# Changes to a minibinder against a Hymenobacter lipocalin-like protein

The target was a lipocalin-like domain-containing protein from Hymenobacter.

Target sequence: MFPHRLPATCLAAVLLLSTLGCSKKADSPPPAMAALEGSWNPTQSVATTYNNAGVQIDQQTYNNPPGNTNYTTFTSTTMQLFTSGGVGVTGPQPYTRLGNTLTFEPSNPLPPYTIRQLTATELTLFQVVPGSFQNGHTDYETHYTRR

Starting binder sequence: GLLTSPYDSKTQWLYIPVNGMLVFVVKIKKKTILPDGTVVLEYYDKDGKLKTAEFNKNNPDQIFAAMKQIAKDNGVLVEDDDEVRQNMGSLLQ

Predicted structure:
Amino acid sequence: MFPHRLPATCLAAVLLLSTLGCSKKADSPPPAMAALEGSWNPTQSVATTYNNAGVQIDQQTYNNPPGNTNYTTFTSTTMQLFTSGGVGVTGPQPYTRLGNTLTFEPSNPLPPYTIRQLTATELTLFQVVPGSFQNGHTDYETHYTRR
Amino acid sequence: GLLTSPYDSKTQWLYIPVNGMLVFVVKIKKKTILPDGTVVLEYYDKDGKLKTAEFNKNNPDQIFAAMKQIAKDNGVLVEDDDEVRQNMGSLLQ
């Protein structure tokens, strides 16, 4: 049985990233990532649900209408969701960023986000949400454009 | 159940998605699932007051109504649109 921690696909991706990302200090430093801070309009969400046996049982794709949508704002320390009219859906939610992982405080213990893409204009966030009743978990991938 | 929630088993957290994104959690004091699929949740509102919600796990309209109640009790606005309804249904399957 192949260990789940070291699938061939993950090993290939890690090796490719490490070989390509391991520049000597003699080259220019890696460019700073585009800023997470700012406001982001969702453009698409994909929710993939897995049962307790790890089998995919559902996938839903939602394409947000263009224009005036709900949006998410990041400061350096908080995340907050707003209606299209700028009314807070939630209060500010403190987070800590370490690399491409966003983690939340115990008082609001959302599962961590993984930043899968971050450019000047595009953001993709990924999250594994534990099932609450009968499903094993749901993977959320949400795509954004900068507002 | 516990098999579907890999976090701390002492207190279960209910994750409430909004706009295809998980935006807050609710601490569940007690979850009871009856043989007919009825789920009864005991939870705390934003002021710490104990509340209950009831729905059948196979009834998407009841699920959505219960999640809106819980979100409202926690001061969160939930729009009644197709995305929110679908995402809540998927999480509770």

All structures and shifts in binding described here were computed predictions, not measurements.

## Round 1: I33A/L91I

The starting design was the first template, the design to beat. Binder I33 had no stable target contact, while L91, in the second helix, lay against target V129 and Y140. Predicted binding strength for I33A/L91I seemed level with the template, which was kept.

A33 made no lasting contact either, and I91 only grazed target Y140. Binder V23 lost target L81, while binder V76 gained target T90, so gains and losses may have cancelled.

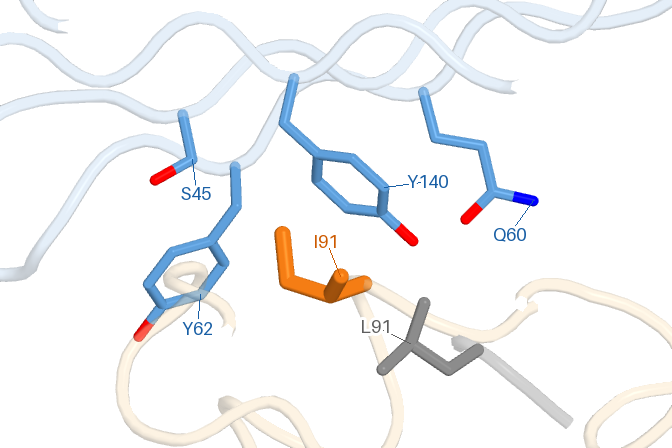
L91I near target Y62 and Y140, with the old binder laid onto the new pose, the old side chain in gray, the new in orange and target residues in blue. The close-ups each come from a single predicted structure, whose polar contacts are dashed; the discussion ignores those that don't recur across predictions.

## Round 2: Y15K

Binder Y15, in the first strand, rested against target P111, V129 and P130. The Y15K variant showed greatly reduced predicted binding and was dropped.

No reliable bound arrangement emerged. Aromatic rings stack well against prolines, and a flexible, charged lysine was probably a poor cover for this nonpolar patch.

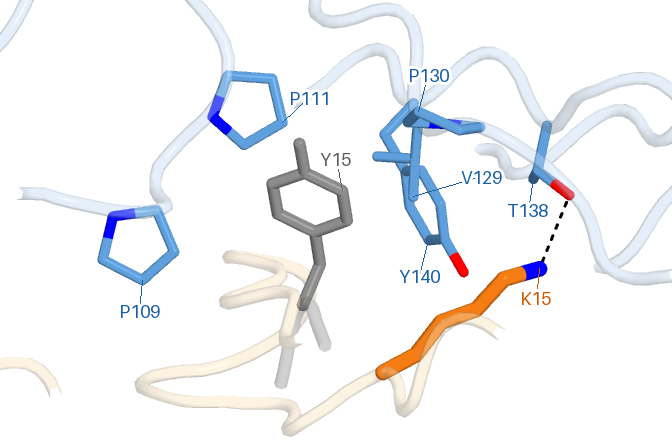
Y15K with target P111, V129 and P130.

## Round 3: Y15R/L22F

Binder Y15 covered the proline patch. L22, in the second strand, touched target P111, Q127 and V129 and made a backbone hydrogen bond to target Y113. The takeaway for Y15R/L22F was that predicted binding deteriorated sharply, so the template stayed.

The binder's placement was again uncertain. Given round 2, a positive charge at 15 could have been enough, which left the effect of F22 unknown.

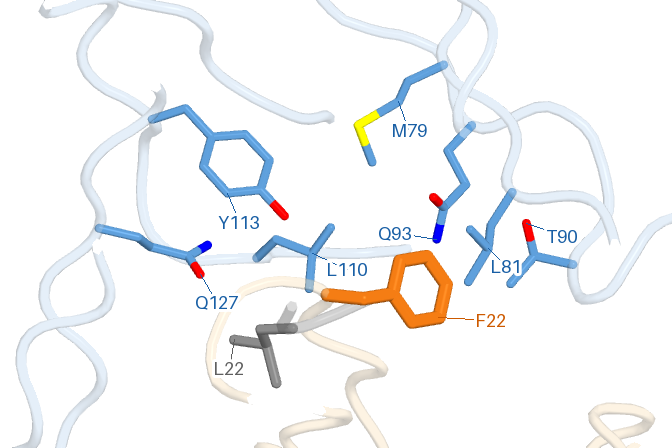
L22F near target L110, Y113 and Q127, with the variant laid onto the earlier design's pose.

## Round 4: K10E

Binder K10 sat in a loop with no persistent target contact. The K10E variant was expected to bind more tightly than the template, and replaced it.

E10 also stayed clear of the target, and binder N19 lost its hydrogen bond to target N70. The contacts did not explain the gain, though the charge reversal may have acted indirectly.

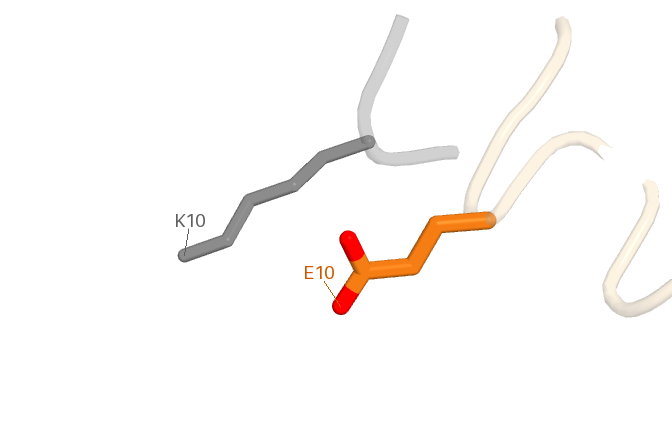
K10E with the old binder laid onto the new pose and no target residue close enough to draw.

## Round 5: F24Y/L77M

Binder F24, in the second strand, brushed target Q93 and L110. Binder L77, in a loop, leaned on target V89 and shared a backbone hydrogen bond with it. F24Y/L77M rendered the binder less potent in the prediction and was not kept.

Y24 skimmed target N108 and L110, while M77 made only glancing contact with target T83, V87, G88 and V89. Losing the firm hold on V89 was a plausible cost, although neither change was tested alone.

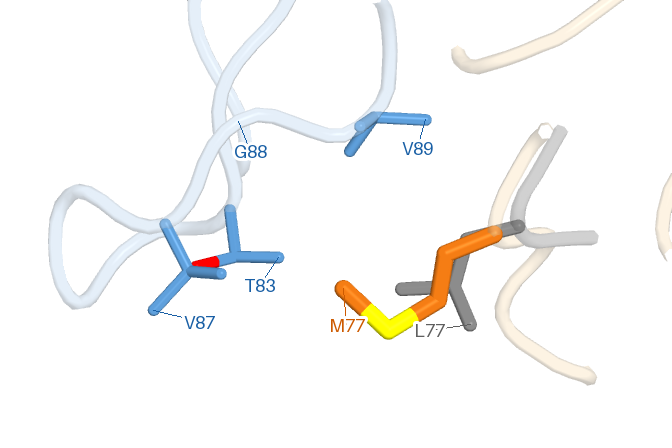
L77M with target T83, V87, G88 and V89.

## Round 6: V23N/L77M

Binder V23, in the second strand, lightly touched target L81, T90 and L110, and L77 held target V89. Against the target, V23N/L77M was predicted to perform worse than the template, and was discarded.

N23 made a backbone hydrogen bond to target Q93, and binder V76 reached target T90. M77 kept the backbone bond to V89 but lost the packing. That loss, or a polar amide among leucines at 23, may have outweighed the additions.

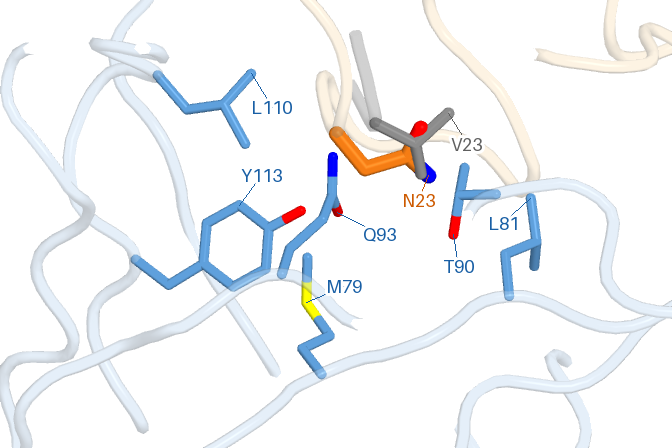
V23N with target L81, T90, Q93 and L110.

## Round 7: Y15I/M21L

Binder Y15 lay over target P111, V129 and P130, and M21, in the second strand, met target Y113 and Y144. Computed binding strength for Y15I/M21L seemed far lower than for the template, which stood.

The complex could not be modelled with confidence. Nonpolar character alone may not have sufficed at 15 without a flat ring, but a branched leucine could also have fitted poorly in place of the flexible methionine.

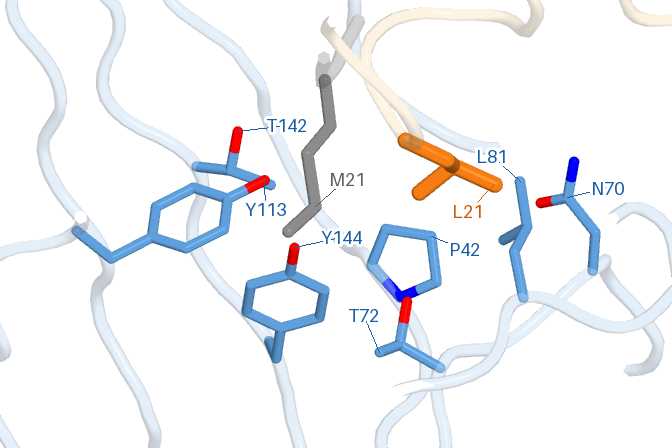
M21L with target Y113, T142 and Y144.

## Round 8: L41F/F55M

Binder L41, in the fourth strand, had no regular target contact in this template, while F55, in the fifth, pressed against target F133. The L41F/F55M variant showed much weaker modelled binding and was set aside.

No dependable pose was found. The pair may have removed a useful contact between aromatic rings or disturbed the binder's own packing.

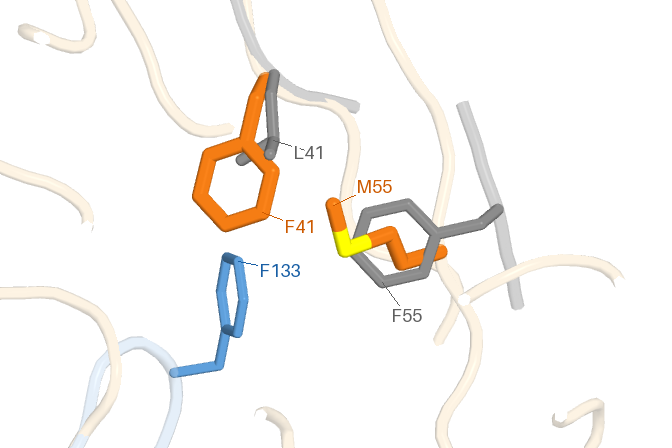
L41F/F55M near target F133, with the variant laid onto the earlier design's pose.

## Round 9: N19E/F24L

Binder N19, in the turn between the first two strands, lay against target N70, and F24 grazed target Q93 and L110. For N19E/F24L, the takeaway was a decline in predicted binding, and the template remained.

E19 still met N70, but L24 had no consistent target contact. Binder L77 also lost both its backbone bond and its packing with target V89, a possible source of the decline.

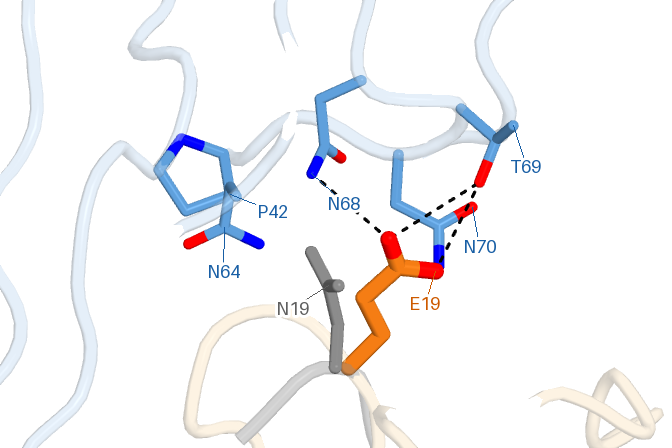
N19E with target P42, N64 and N70.

## Round 10: V23L/F24K

Binder V23 was in light contact with target L81, T90 and L110, and F24 with target Q93 and L110. V23L/F24K was expected to bind less tightly than the template and was not carried forward.

Its pose was too uncertain to assign contacts. Extra bulk at 23 or a charge near target L110 might have unsettled the strand.

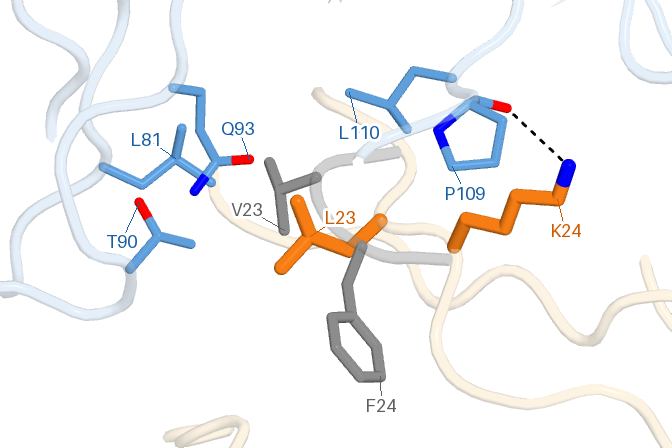
V23L/F24K with target L81, T90, Q93 and L110.

## Round 11: L92Y/Q93T

At the binder's C-terminus, L92 nestled against target F133, and the binder's Q93 skimmed target Q134. L92Y/Q93T rendered the binder less potent by prediction, leaving the template in place.

Neither new residue held a target contact, and the pose moved, with binder N19 gaining a hydrogen bond to target N64. The larger, more polar tyrosine may have been unable to take leucine's place beside F133.

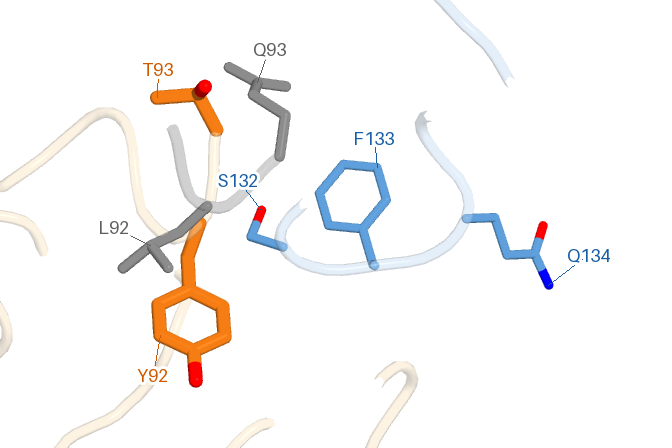
L92Y/Q93T with target S132, F133 and Q134.

## Round 12: W13T/L77Y

Binder W13, in the first strand, rested on target P109, and L77 on target V89. Against the target, W13T/L77Y performed worse than the template in the calculation and was dropped.

T13 lost hold of the target, and Y77 kept only the backbone bond to V89. The pose shifted: binder V25 gained a backbone hydrogen bond to target N108, binder V76 and E79 reached target T90 and T83, and binder E83 left target Y62. As with methionine at 77, weaker packing against V89 may have contributed.

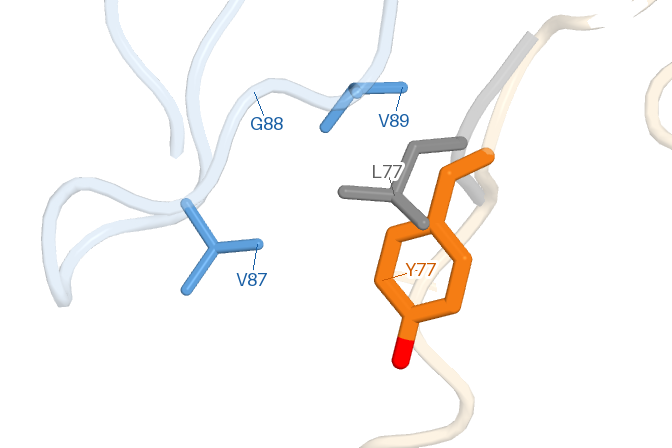
L77Y near target V87, G88 and V89, with the old binder laid onto the new pose.

## Round 13: L22A/K31L

Binder L22 touched target V129 and bonded through its backbone to target Y113. K31, in the third strand, had no stable contact in this template. Predicted binding strength for L22A/K31L seemed higher, and it became the template.

A22 made backbone hydrogen bonds to both target Y113 and Q127, and L31 settled against target F133. Binder M21 and E79 gained target Q127 and T83, respectively. Alanine may have let the strand sit closer, while leucine offered F133 a nonpolar partner; their shares could not be separated.

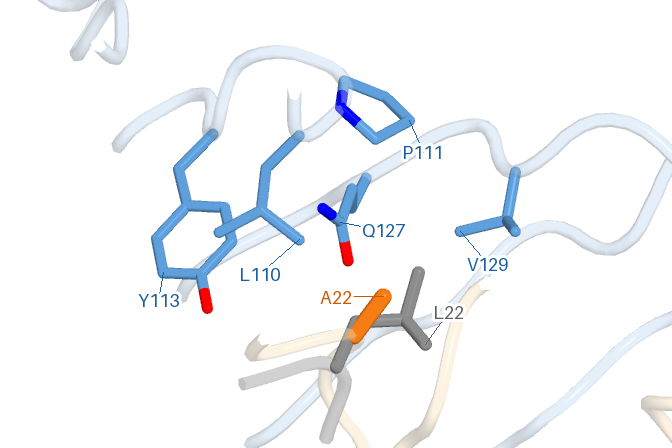
L22A with target Y113, Q127 and V129.

## Round 14: W13E/E83Q

Binder W13 lay against target P109, and E83, in the second helix, against target Y62. The W13E/E83Q variant showed improved predicted binding and was carried forward.

E13 made a backbone hydrogen bond to target S132. Q83 kept Y62 and added a hydrogen bond to target S45, though binder V25 lost its packing with target N108. A neutral amide, able to donate and accept hydrogen bonds, may have suited the site at 83. Tryptophan at 13 appeared dispensable, but neither change was isolated.

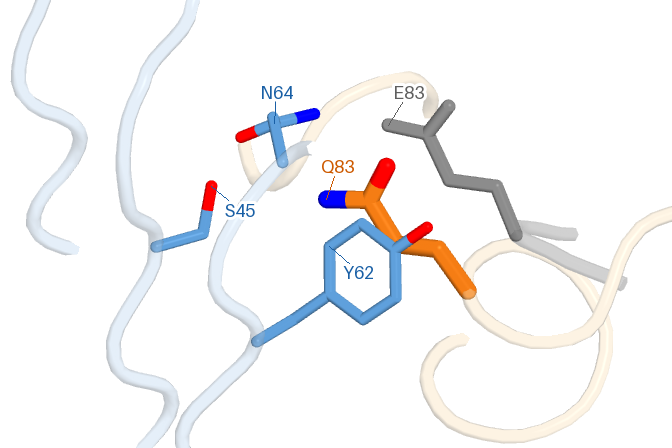
E83Q with target S45, Y62 and N64.

## Round 15: L3I/V25A

Binder L3, in a loop, had no lasting target contact, and V25, in the second strand, touched target P109 and L110. The takeaway for L3I/V25A was that computed binding improved, making it the template.

I3 stayed off the interface. A25 kept P109, and both A25 and V23 formed backbone hydrogen bonds to target N108. Binder V23 gave up its bond to target Q93, and binder P17 left target Y140. The smaller side chain probably let the backbone approach N108, although an indirect effect of L3I remained possible.

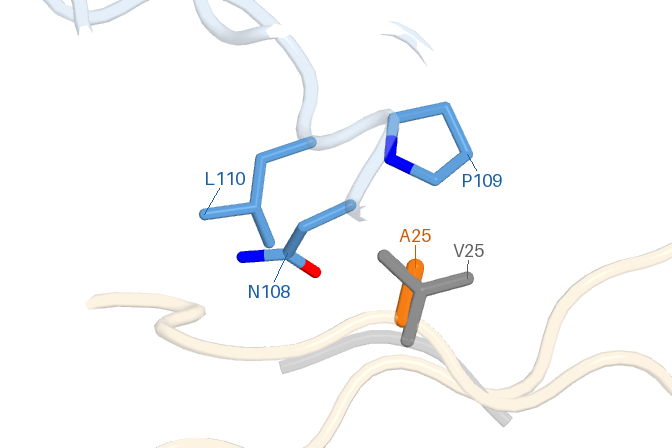
V25A with target N108, P109 and L110.

## Round 16: A25F

Binder A25 touched target P109 and bonded through its backbone to target N108. The A25F variant was expected to bind less tightly than the template and was not kept.

F25 lay against N108 and P109, but the backbone bonds from positions 23 and 25 to N108 disappeared. Binder A22 and F24 also lost their packing with target V129 and N108. Binder V23 and P17 regained their earlier partners, and V76 met target V89. This single change supported the inference that bulk at 25 held the strand away from N108.

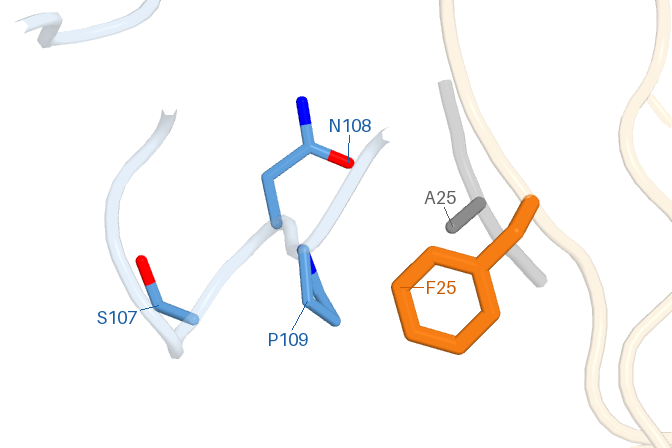
A25F with target S107, N108 and P109.

## The final design

The best design came from round 15 and carried L3I/K10E/W13E/L22A/V25A/K31L/E83Q. It was predicted to bind far better than the start, with a confidently modelled interface.

Final binder sequence: GLITSPYDSETQELYIPVNGMAVFAVKIKKLTILPDGTVVLEYYDKDGKLKTAEFNKNNPDQIFAAMKQIAKDNGVLVEDDDQVRQNMGSLLQ

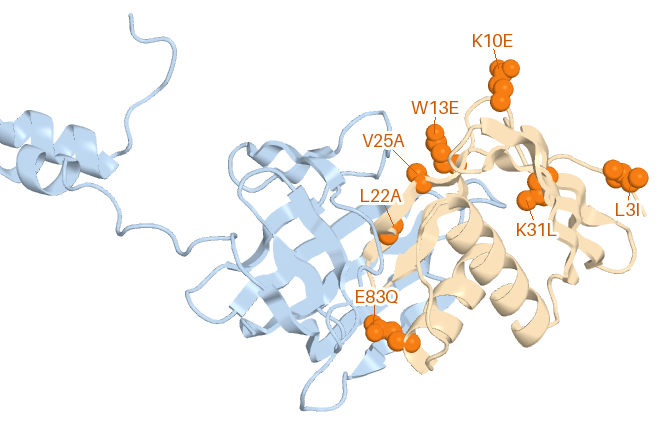
The final complex, with the target in pale blue, the binder in pale orange and side chains that differ from the start as orange spheres.

## What the predictions favored

The predictions favored an interface built around the binder's first two strands. Aromatic Y15 covered target L110, P111, V129 and P130, and flexible M21 lay among target Y113, L125, Q127 and T142. Backbone hydrogen bonds joined binder G20 to target T142, A22 to target Y113 and Q127, and V23 and A25 to target N108. Small side chains seemed to suit 22 and 25, with direct evidence only at 25.

Around this core, the favored design had binder leucines at 31 and 92 against target F133, and at 77 against target V89. Neutral, polar Q83 hydrogen-bonded to target S45 and N64. Glutamate was preferred to lysine at binder position 10, for reasons the contacts did not reveal.

The clearest things to avoid were lysine at 15 and phenylalanine at 25. Every variant replacing binder Y15, V23, F24 or L77 had weaker predicted binding, as did the one pairing L41F with F55M, though most of that evidence came from combined changes.